Substitutions in a minibinder against shikimate kinase

Target, shikimate kinase from Bacillaceae: MTDKEKNIYLIGFMGVGKTTIGKQLAEKLNKIFIDLDEYIESKEQRSIKEIFSNNGEVFFRQLESDGLQKLKNESAIIATGGGIVENEQNVNVMKQTGVVIFLNAPFHVLLDRIKHDQSRPLTKGGENGLYKRYYDRLPHYHLAHVHFDTSEQTPDQVCHQIIHHLMYREAEK

Starting binder, 73 residues: QKYYSEKFKDVFKEMDENQKEYALIRKLFKKVIKRLTGGKIDSDKLFYLFLKFMQEYPKNEEVRKEFYKLAKQ

Backbone model:
């Protein structure tokens, strides 16, 4: 199966622009777009916030892994939650079933975006907890096949960089 | 009580400028400290200790040497 027939997974911390870039990339590549968090919410018929409140983080992480397993053989652009990489088996599944792209930005940019986003669960430990979470996840994000900085670039510019990289990967086969 | 953004500003700048290197150092640091504490250290304390360690690691050769000794055990 060629990279054209596999999933393209977007990983990265919350606020980095995975959904915006994912939707534009899907349009440019004529692929379906799936937001894994929305997929989970649809299957559970409740919000991520409700799942955390009622069942806790460990339960949500299992729903993430289950969702990934169900979607692993699609040919889609899949935006993932920021914590999916905390389970290394998830990273292995994504790398075995598609191209894993790490979208990144300097943490202060991410923090500013997070403070303005009301749709996400409040993070334990506040701002300091966000620092811990970001830097704990960072080694796992760097297991991706490739990374792109989303700061000081438009989503369109990032998409062009991604597409150029995907074309290069196909040529190197 | 202090925000990490105020207390460790220079640490975060250094780490962001050299992300791959310090992501590896973070991983190794967690392994070393968990070994030394028998796995009994709280994760928030572990991160705080890492930030304190990073105030010295880039600029203190003796800290780097001792860290590598411990990491090889």
């Amino acid at each position: 199966m060629t990279d054209k027939e596999k999933n393209i997974y977007l990983i990265g911390f919350m606020g980095v622009g995975k959904t915006t870039i994912g939707k534009q990339l899907a349009e440019k590549l004529n692929k379906i777009f799936i937001d894994l968090d929305e997929y989970i919410e649809s299957k559970e018929q409740r919000s991520i916030k409700e799942i955390f409140s009622n069942n806790g983080e460990v339960f949500f992480r299992q729903l993430e892994s289950d969702g990934l397993q169900k979607l692993k053989n699609e040919s889609a652009i899949i935006a993932t939650g920021g914590g999916i990489v905390e389970n290394e088996q998830n990273v292995n599944v994504m790398k075995q079933t598609g191209v894993v792209i790490f979208l990144n930005a300097p943490f202060h940019v991410l923090l500013d975006r997070i403070k303005h986003d009301q749709s996400r669960p409040l993070t334990k430990g506040g701002e300091n907890g966000l620092y811990k979470r970001y830097y704990d996840r960072l080694p796992h994000y760097h297991l991706a096949h490739v990374h792109f900085d989303t700061s000081e670039q438009t989503p369109d510019q990032v998409c062009h960089q991604i597409i150029h990289h995907l074309m290069y990967r196909e040529a190197e086969k | 009580q202090k925000y990490y953004s105020e207390k460790f500003k220079d640490v975060f700048k250094e780490m962001d400028e050299n992300q791959k290197e310090y992501a590896l150092i973070r991983k190794l640091f967690k392994k070393v400290i968990k070994r030394l504490t028998g796995g009994k250290i709280d994760s928030d304390k572990l991160f705080y200790l890492f930030l304190k360690f990073m105030q010295e690691y880039p600029k203190n050769e003796e800290v780097r040497k001792e860290f590598y000794k411990l990491a090889k055990q």

The site lay mainly on a helical stretch of the target running from E127 to H142. The binder's first helix met target E127, N128, Y131 and Y135, its second reached N104, Y134, D136, L138, P139 and H142, and its third rested against Y131, K132 and Y135. All structures and effects described here came from computational prediction and were not measured.

Trial 1. S5->I was predicted to be severely damaging. Binder S5, in the first helix, had hydrogen bonded to target E127 and packed against Y131, but the variant could not be placed reliably. Isoleucine has no hydroxyl to offer the carboxylate, and its branched bulk may also have fitted poorly.

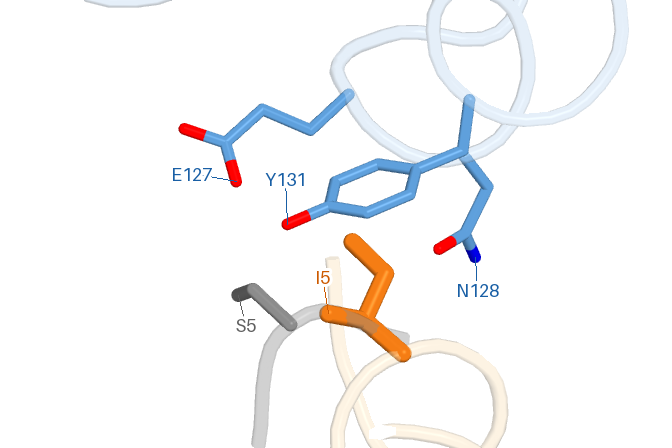
S5->I beside target E127, N128 and Y131, with the old side chain gray, the new one orange and target residues blue. Only one of the repeated predictions is pictured each time, with dashes for its possible hydrogen bonds; a bond that most other predictions lack is treated as absent in the text.

Trial 2. With D16->F, computed binding went down sharply. Binder D16, in the first helix, had accepted a hydrogen bond from target Y135. No dependable pose emerged, but a phenyl ring cannot make that bond, which may explain the loss.

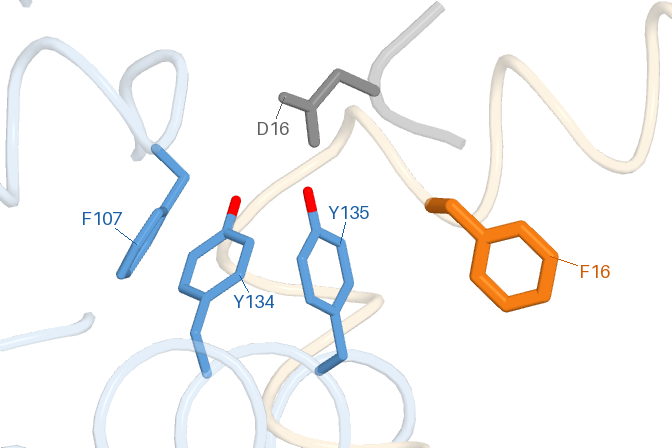
D16->F laid onto the earlier design's pose, with target F107, Y134 and Y135.

Trial 3. Y4->S was expected to give a much weaker binder. Binder Y4, at the start of the first helix, had packed against target N128 and bonded to it through the backbone. The variant's placement was uncertain. Serine retains the backbone groups, so the ring itself probably mattered.

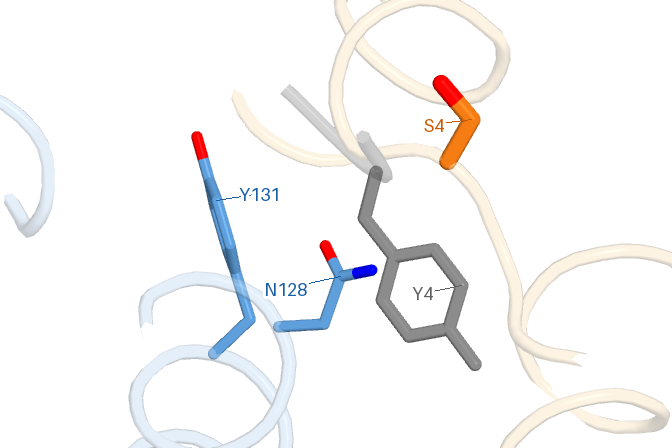
Y4->S with target N128 and Y131.

Trial 4. F12->A was predicted to be tolerated, leaving the design about level with the parent sequence. Binder F12, in the first helix, had packed against target Y131 and Y135, which alanine only grazed. Binder S5 gained packing on target F107 and binder L51 on Y131, while binder Q19 lost its hydrogen bonds to N104 and Y134. Gains and losses may have balanced, and F12 was retained.

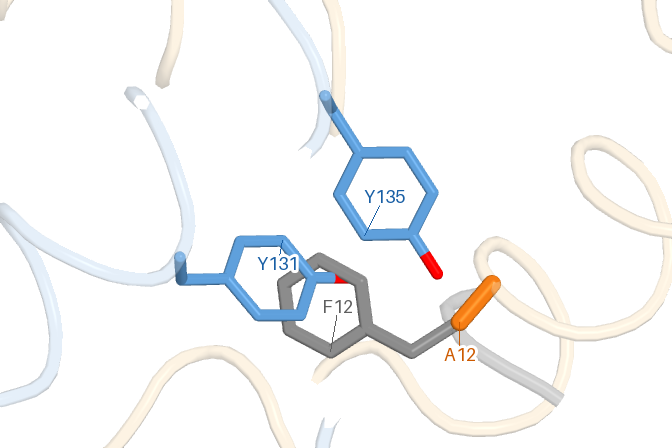
F12->A with target Y131 and Y135.

Trial 5. Computed binding fell steeply with F47->Y. Binder F47, in the third helix, had packed against target Y131, K132 and Y135, and the variant had no trustworthy pose. Tyrosine adds only a hydroxyl, suggesting that this spot poorly accommodated a polar tip on the ring.

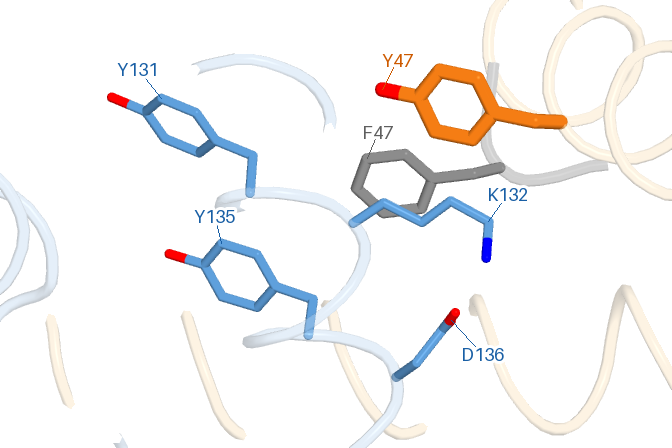
F47->Y laid onto the earlier design's pose, with target Y131, K132, Y135 and D136.

Trial 6. F47->Q also gave a far weaker predicted binder. Its position on the target was unresolved. A flexible, polar amide was probably a poor replacement for a flat, hydrophobic ring lying against two tyrosines and a lysine.

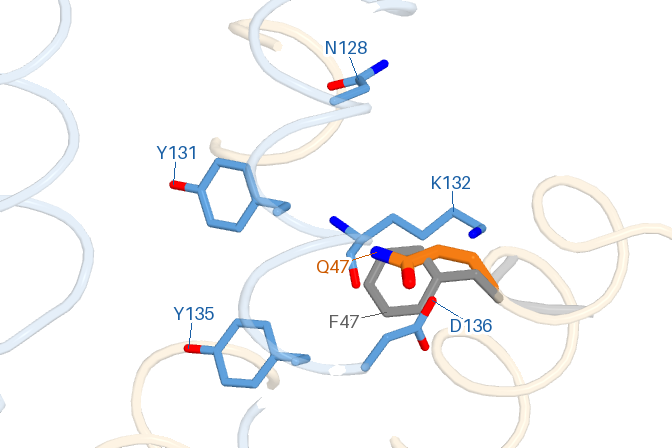
F47->Q laid onto the earlier design's pose, with target N128, Y131, K132, Y135 and D136.

Trial 7. F12->V was predicted to be plainly damaging. Valine kept the packing on target Y131 but not on Y135. Binder L51 gained contact with Y131, while binder S5 lost it. Reduced size alone cannot be the reason, since alanine was tolerated, though valine's lower preference for helices may have contributed.

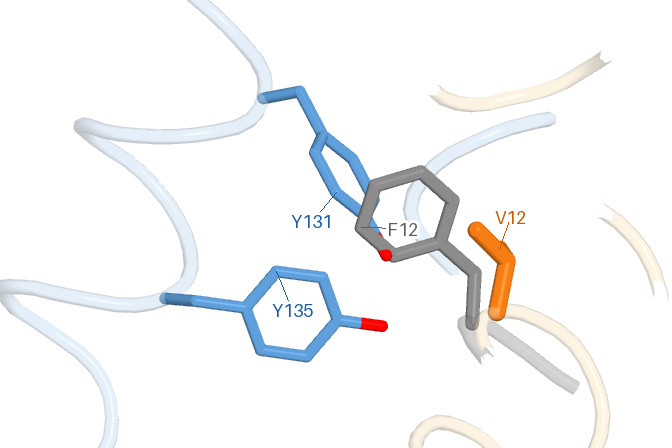
F12->V with target Y131 and Y135.

Trial 8. For F47->I, computed binding dropped a long way. No convincing complex was obtained. Isoleucine is hydrophobic but lacks an aromatic face, so the patch formed by target Y131, K132 and Y135 appeared to select for shape as well.

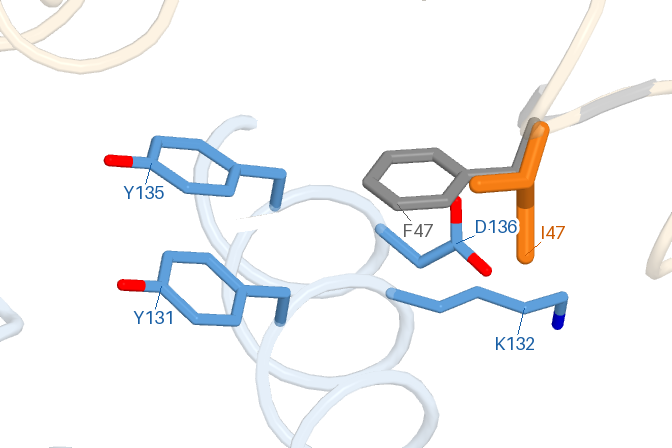
F47->I laid onto the earlier design's pose, with target Y131, K132, Y135 and D136.

Trial 9. D16->M was expected to weaken binding greatly. Like the phenylalanine variant, it could not be positioned with confidence. Both replacements were larger and nonpolar, consistent with a need for a compact hydrogen bond acceptor beside target Y135.

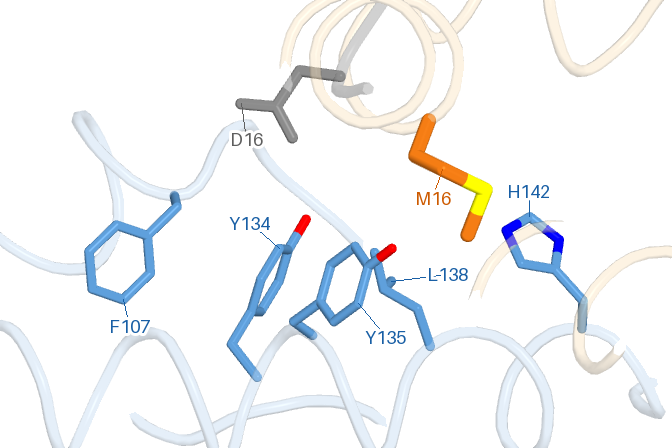
D16->M with target F107, Y134, Y135, L138 and H142.

Trial 10. Y4->H proved highly damaging in the prediction. The pose was too uncertain to interpret. Taken with serine, histidine suggested that a smaller, polar side chain, even an aromatic one, could not replace tyrosine's broad surface against target N128.

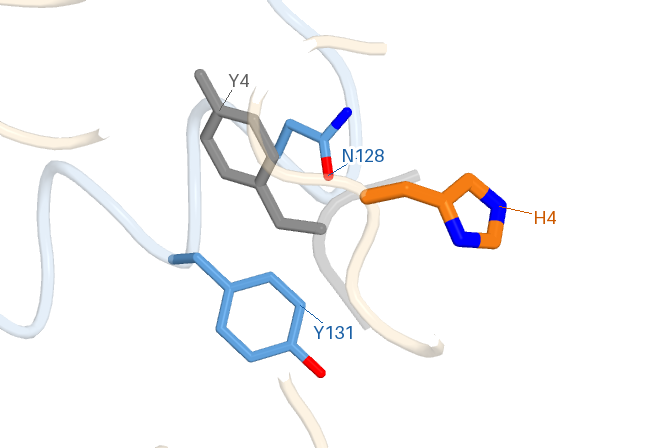
Y4->H with target N128 and Y131.

Trial 11. S5->M sent computed binding far down. The variant lacked a credible binding mode. Methionine is unbranched, so isoleucine's branching was unlikely to be the whole problem at this position. Both added bulk and removed the hydroxyl that bonded to target E127.

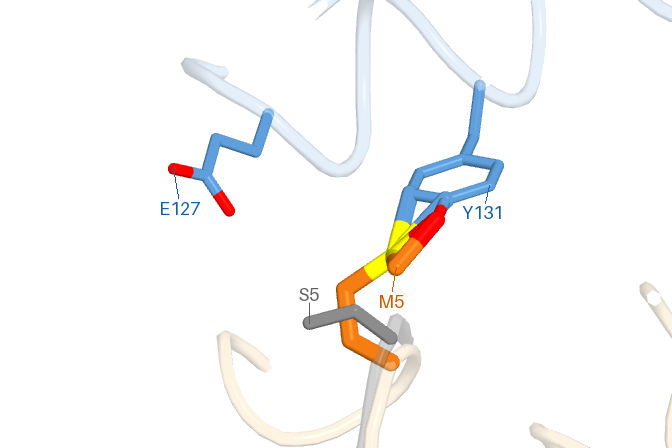
S5->M with target E127 and Y131.

Trial 12. F47->W was expected to be a weaker binder, by a clear but smaller margin than the other replacements there. Tryptophan kept the packing on target Y131, K132 and Y135 and added a hydrogen bond to N128. Binder D16 gained contacts with target P106, F107 and the H108 backbone. However, binder Y4 lost its backbone bond to N128, binder S5 its packing on Y131, and binder F12 its packing on Y135. The larger ring seemed to preserve the local fit while shifting the first helix.

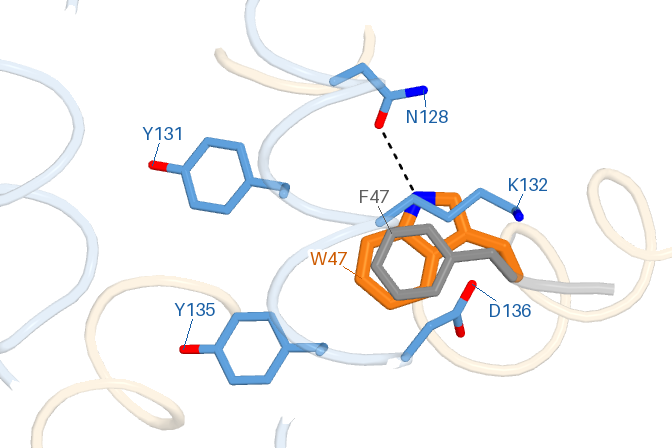
F47->W with target N128, Y131, K132, Y135 and D136.

Trial 13. R26->I was predicted to be strongly advantageous. Binder R26, in the second helix, had formed a salt bridge with target D136, whereas isoleucine packed against Y135 and P139. Packing on target H142 also passed from binder K20 to A23. Covering the tyrosine and proline rings was probably worth more than an ion pair competing with water. This variant became the parent sequence.

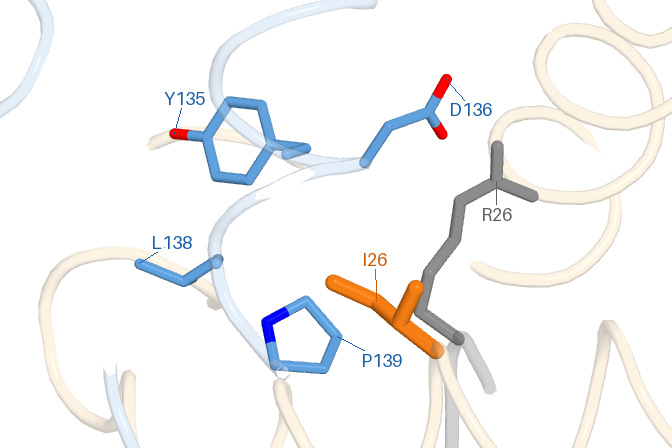
R26->I with target Y135, D136, L138 and P139.

Trial 14. K27->L, added to that parent sequence, made for a much weaker predicted binder. Binder K27, in the second helix, had only brushed target P139, and the variant yielded no reliable pose. So marginal a contact did not explain the size of the loss.

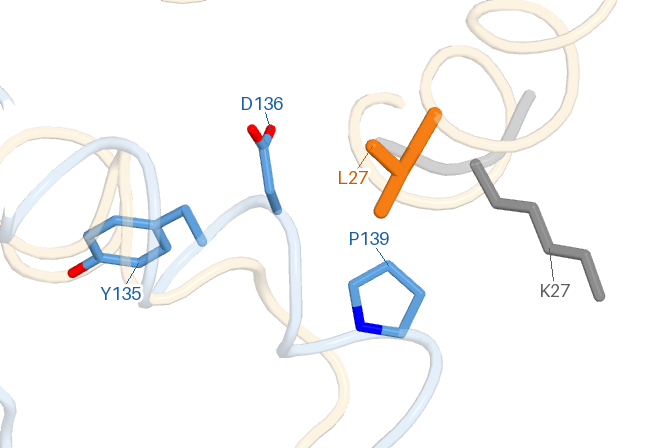
K27->L laid onto the earlier design's pose, with target Y135, D136 and P139.

Trial 15. With F12->L, computed binding went down heavily. Leucine still packed against target Y131 and Y135. Binder D16 exchanged its hydrogen bond to Y135 for one to H108 and packing on F107, binder Q19 gained packing on Y134, and binder A23 lost contact with P139. The damage may have come from this rearrangement, since side-chain size did not account for the outcomes at position 12. Unlike alanine and valine, leucine was tried alongside I26.

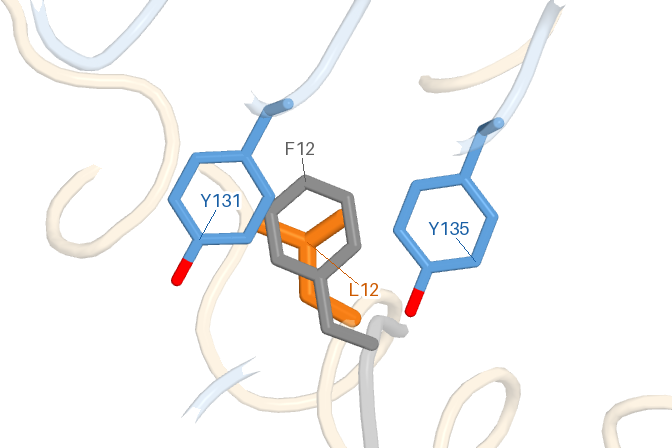
F12->L with target Y131 and Y135.

Trial 16. K2->E was expected to be a clearly stronger binder. Binder K2, in the loop before the first helix, had scarcely reached target N128. Glutamate formed a backbone hydrogen bond to it, while binder Y4 lost packing on target Y131. Any effect of the side chain was probably indirect, perhaps because a negative charge suits the start of a helix and steadied the loop. The substitution was kept.

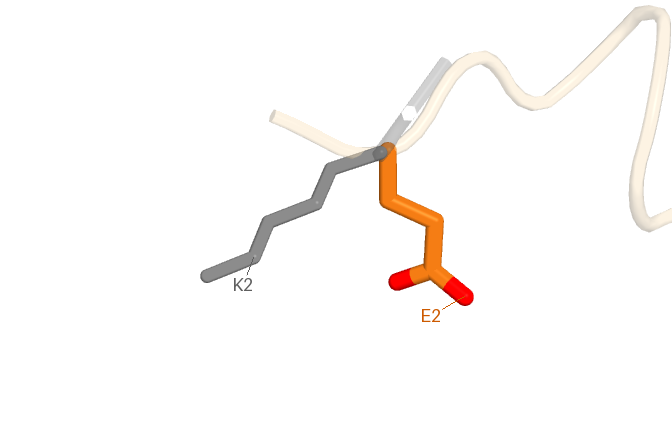
K2->E, with no target residue close enough to be drawn.

The best design carried K2->E/R26->I and was predicted to bind far more strongly than the starting one, with a confidently modelled interface.

Final binder: QEYYSEKFKDVFKEMDENQKEYALIIKLFKKVIKRLTGGKIDSDKLFYLFLKFMQEYPKNEEVRKEFYKLAKQ

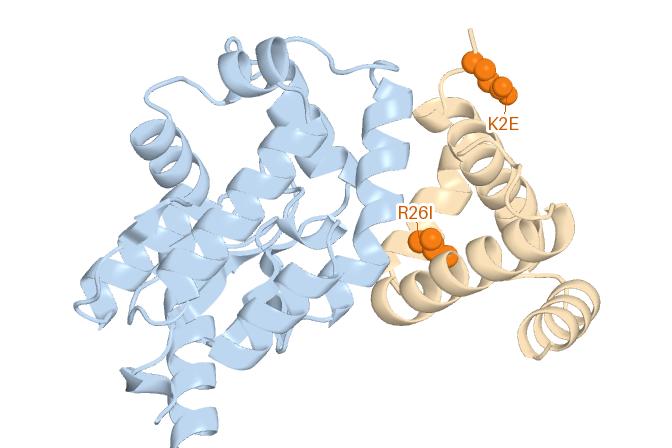
The final complex, with the target pale blue, the binder pale orange and side chains that differ from the start as orange spheres.

The predictions favored hydrophobic cover over target Y131, Y135 and P139. Phenylalanine suited binder position 47, where aliphatic, polar and larger aromatic replacements all did worse, and isoleucine suited position 26 better than arginine. Binder F12 and M15 added to this cover, with alanine tolerated at 12 but valine and leucine disfavored.

Around that patch, the predictions favored a small hydroxyl at binder position 5 for target E127, aspartate at 16 for Y135, and tyrosine at 4 and glutamate at 2 beside N128. The final model also showed binder Q19 bonding to target N104, Y134 and H142, A23 packing on P139 and H142, K30 pairing with D136, and S43 and D44 engaging K132, although none of these positions was varied. The substitutions to avoid, by prediction, were bulky nonpolar residues at 5 or 16, smaller polar residues at 4, and leucine at 27.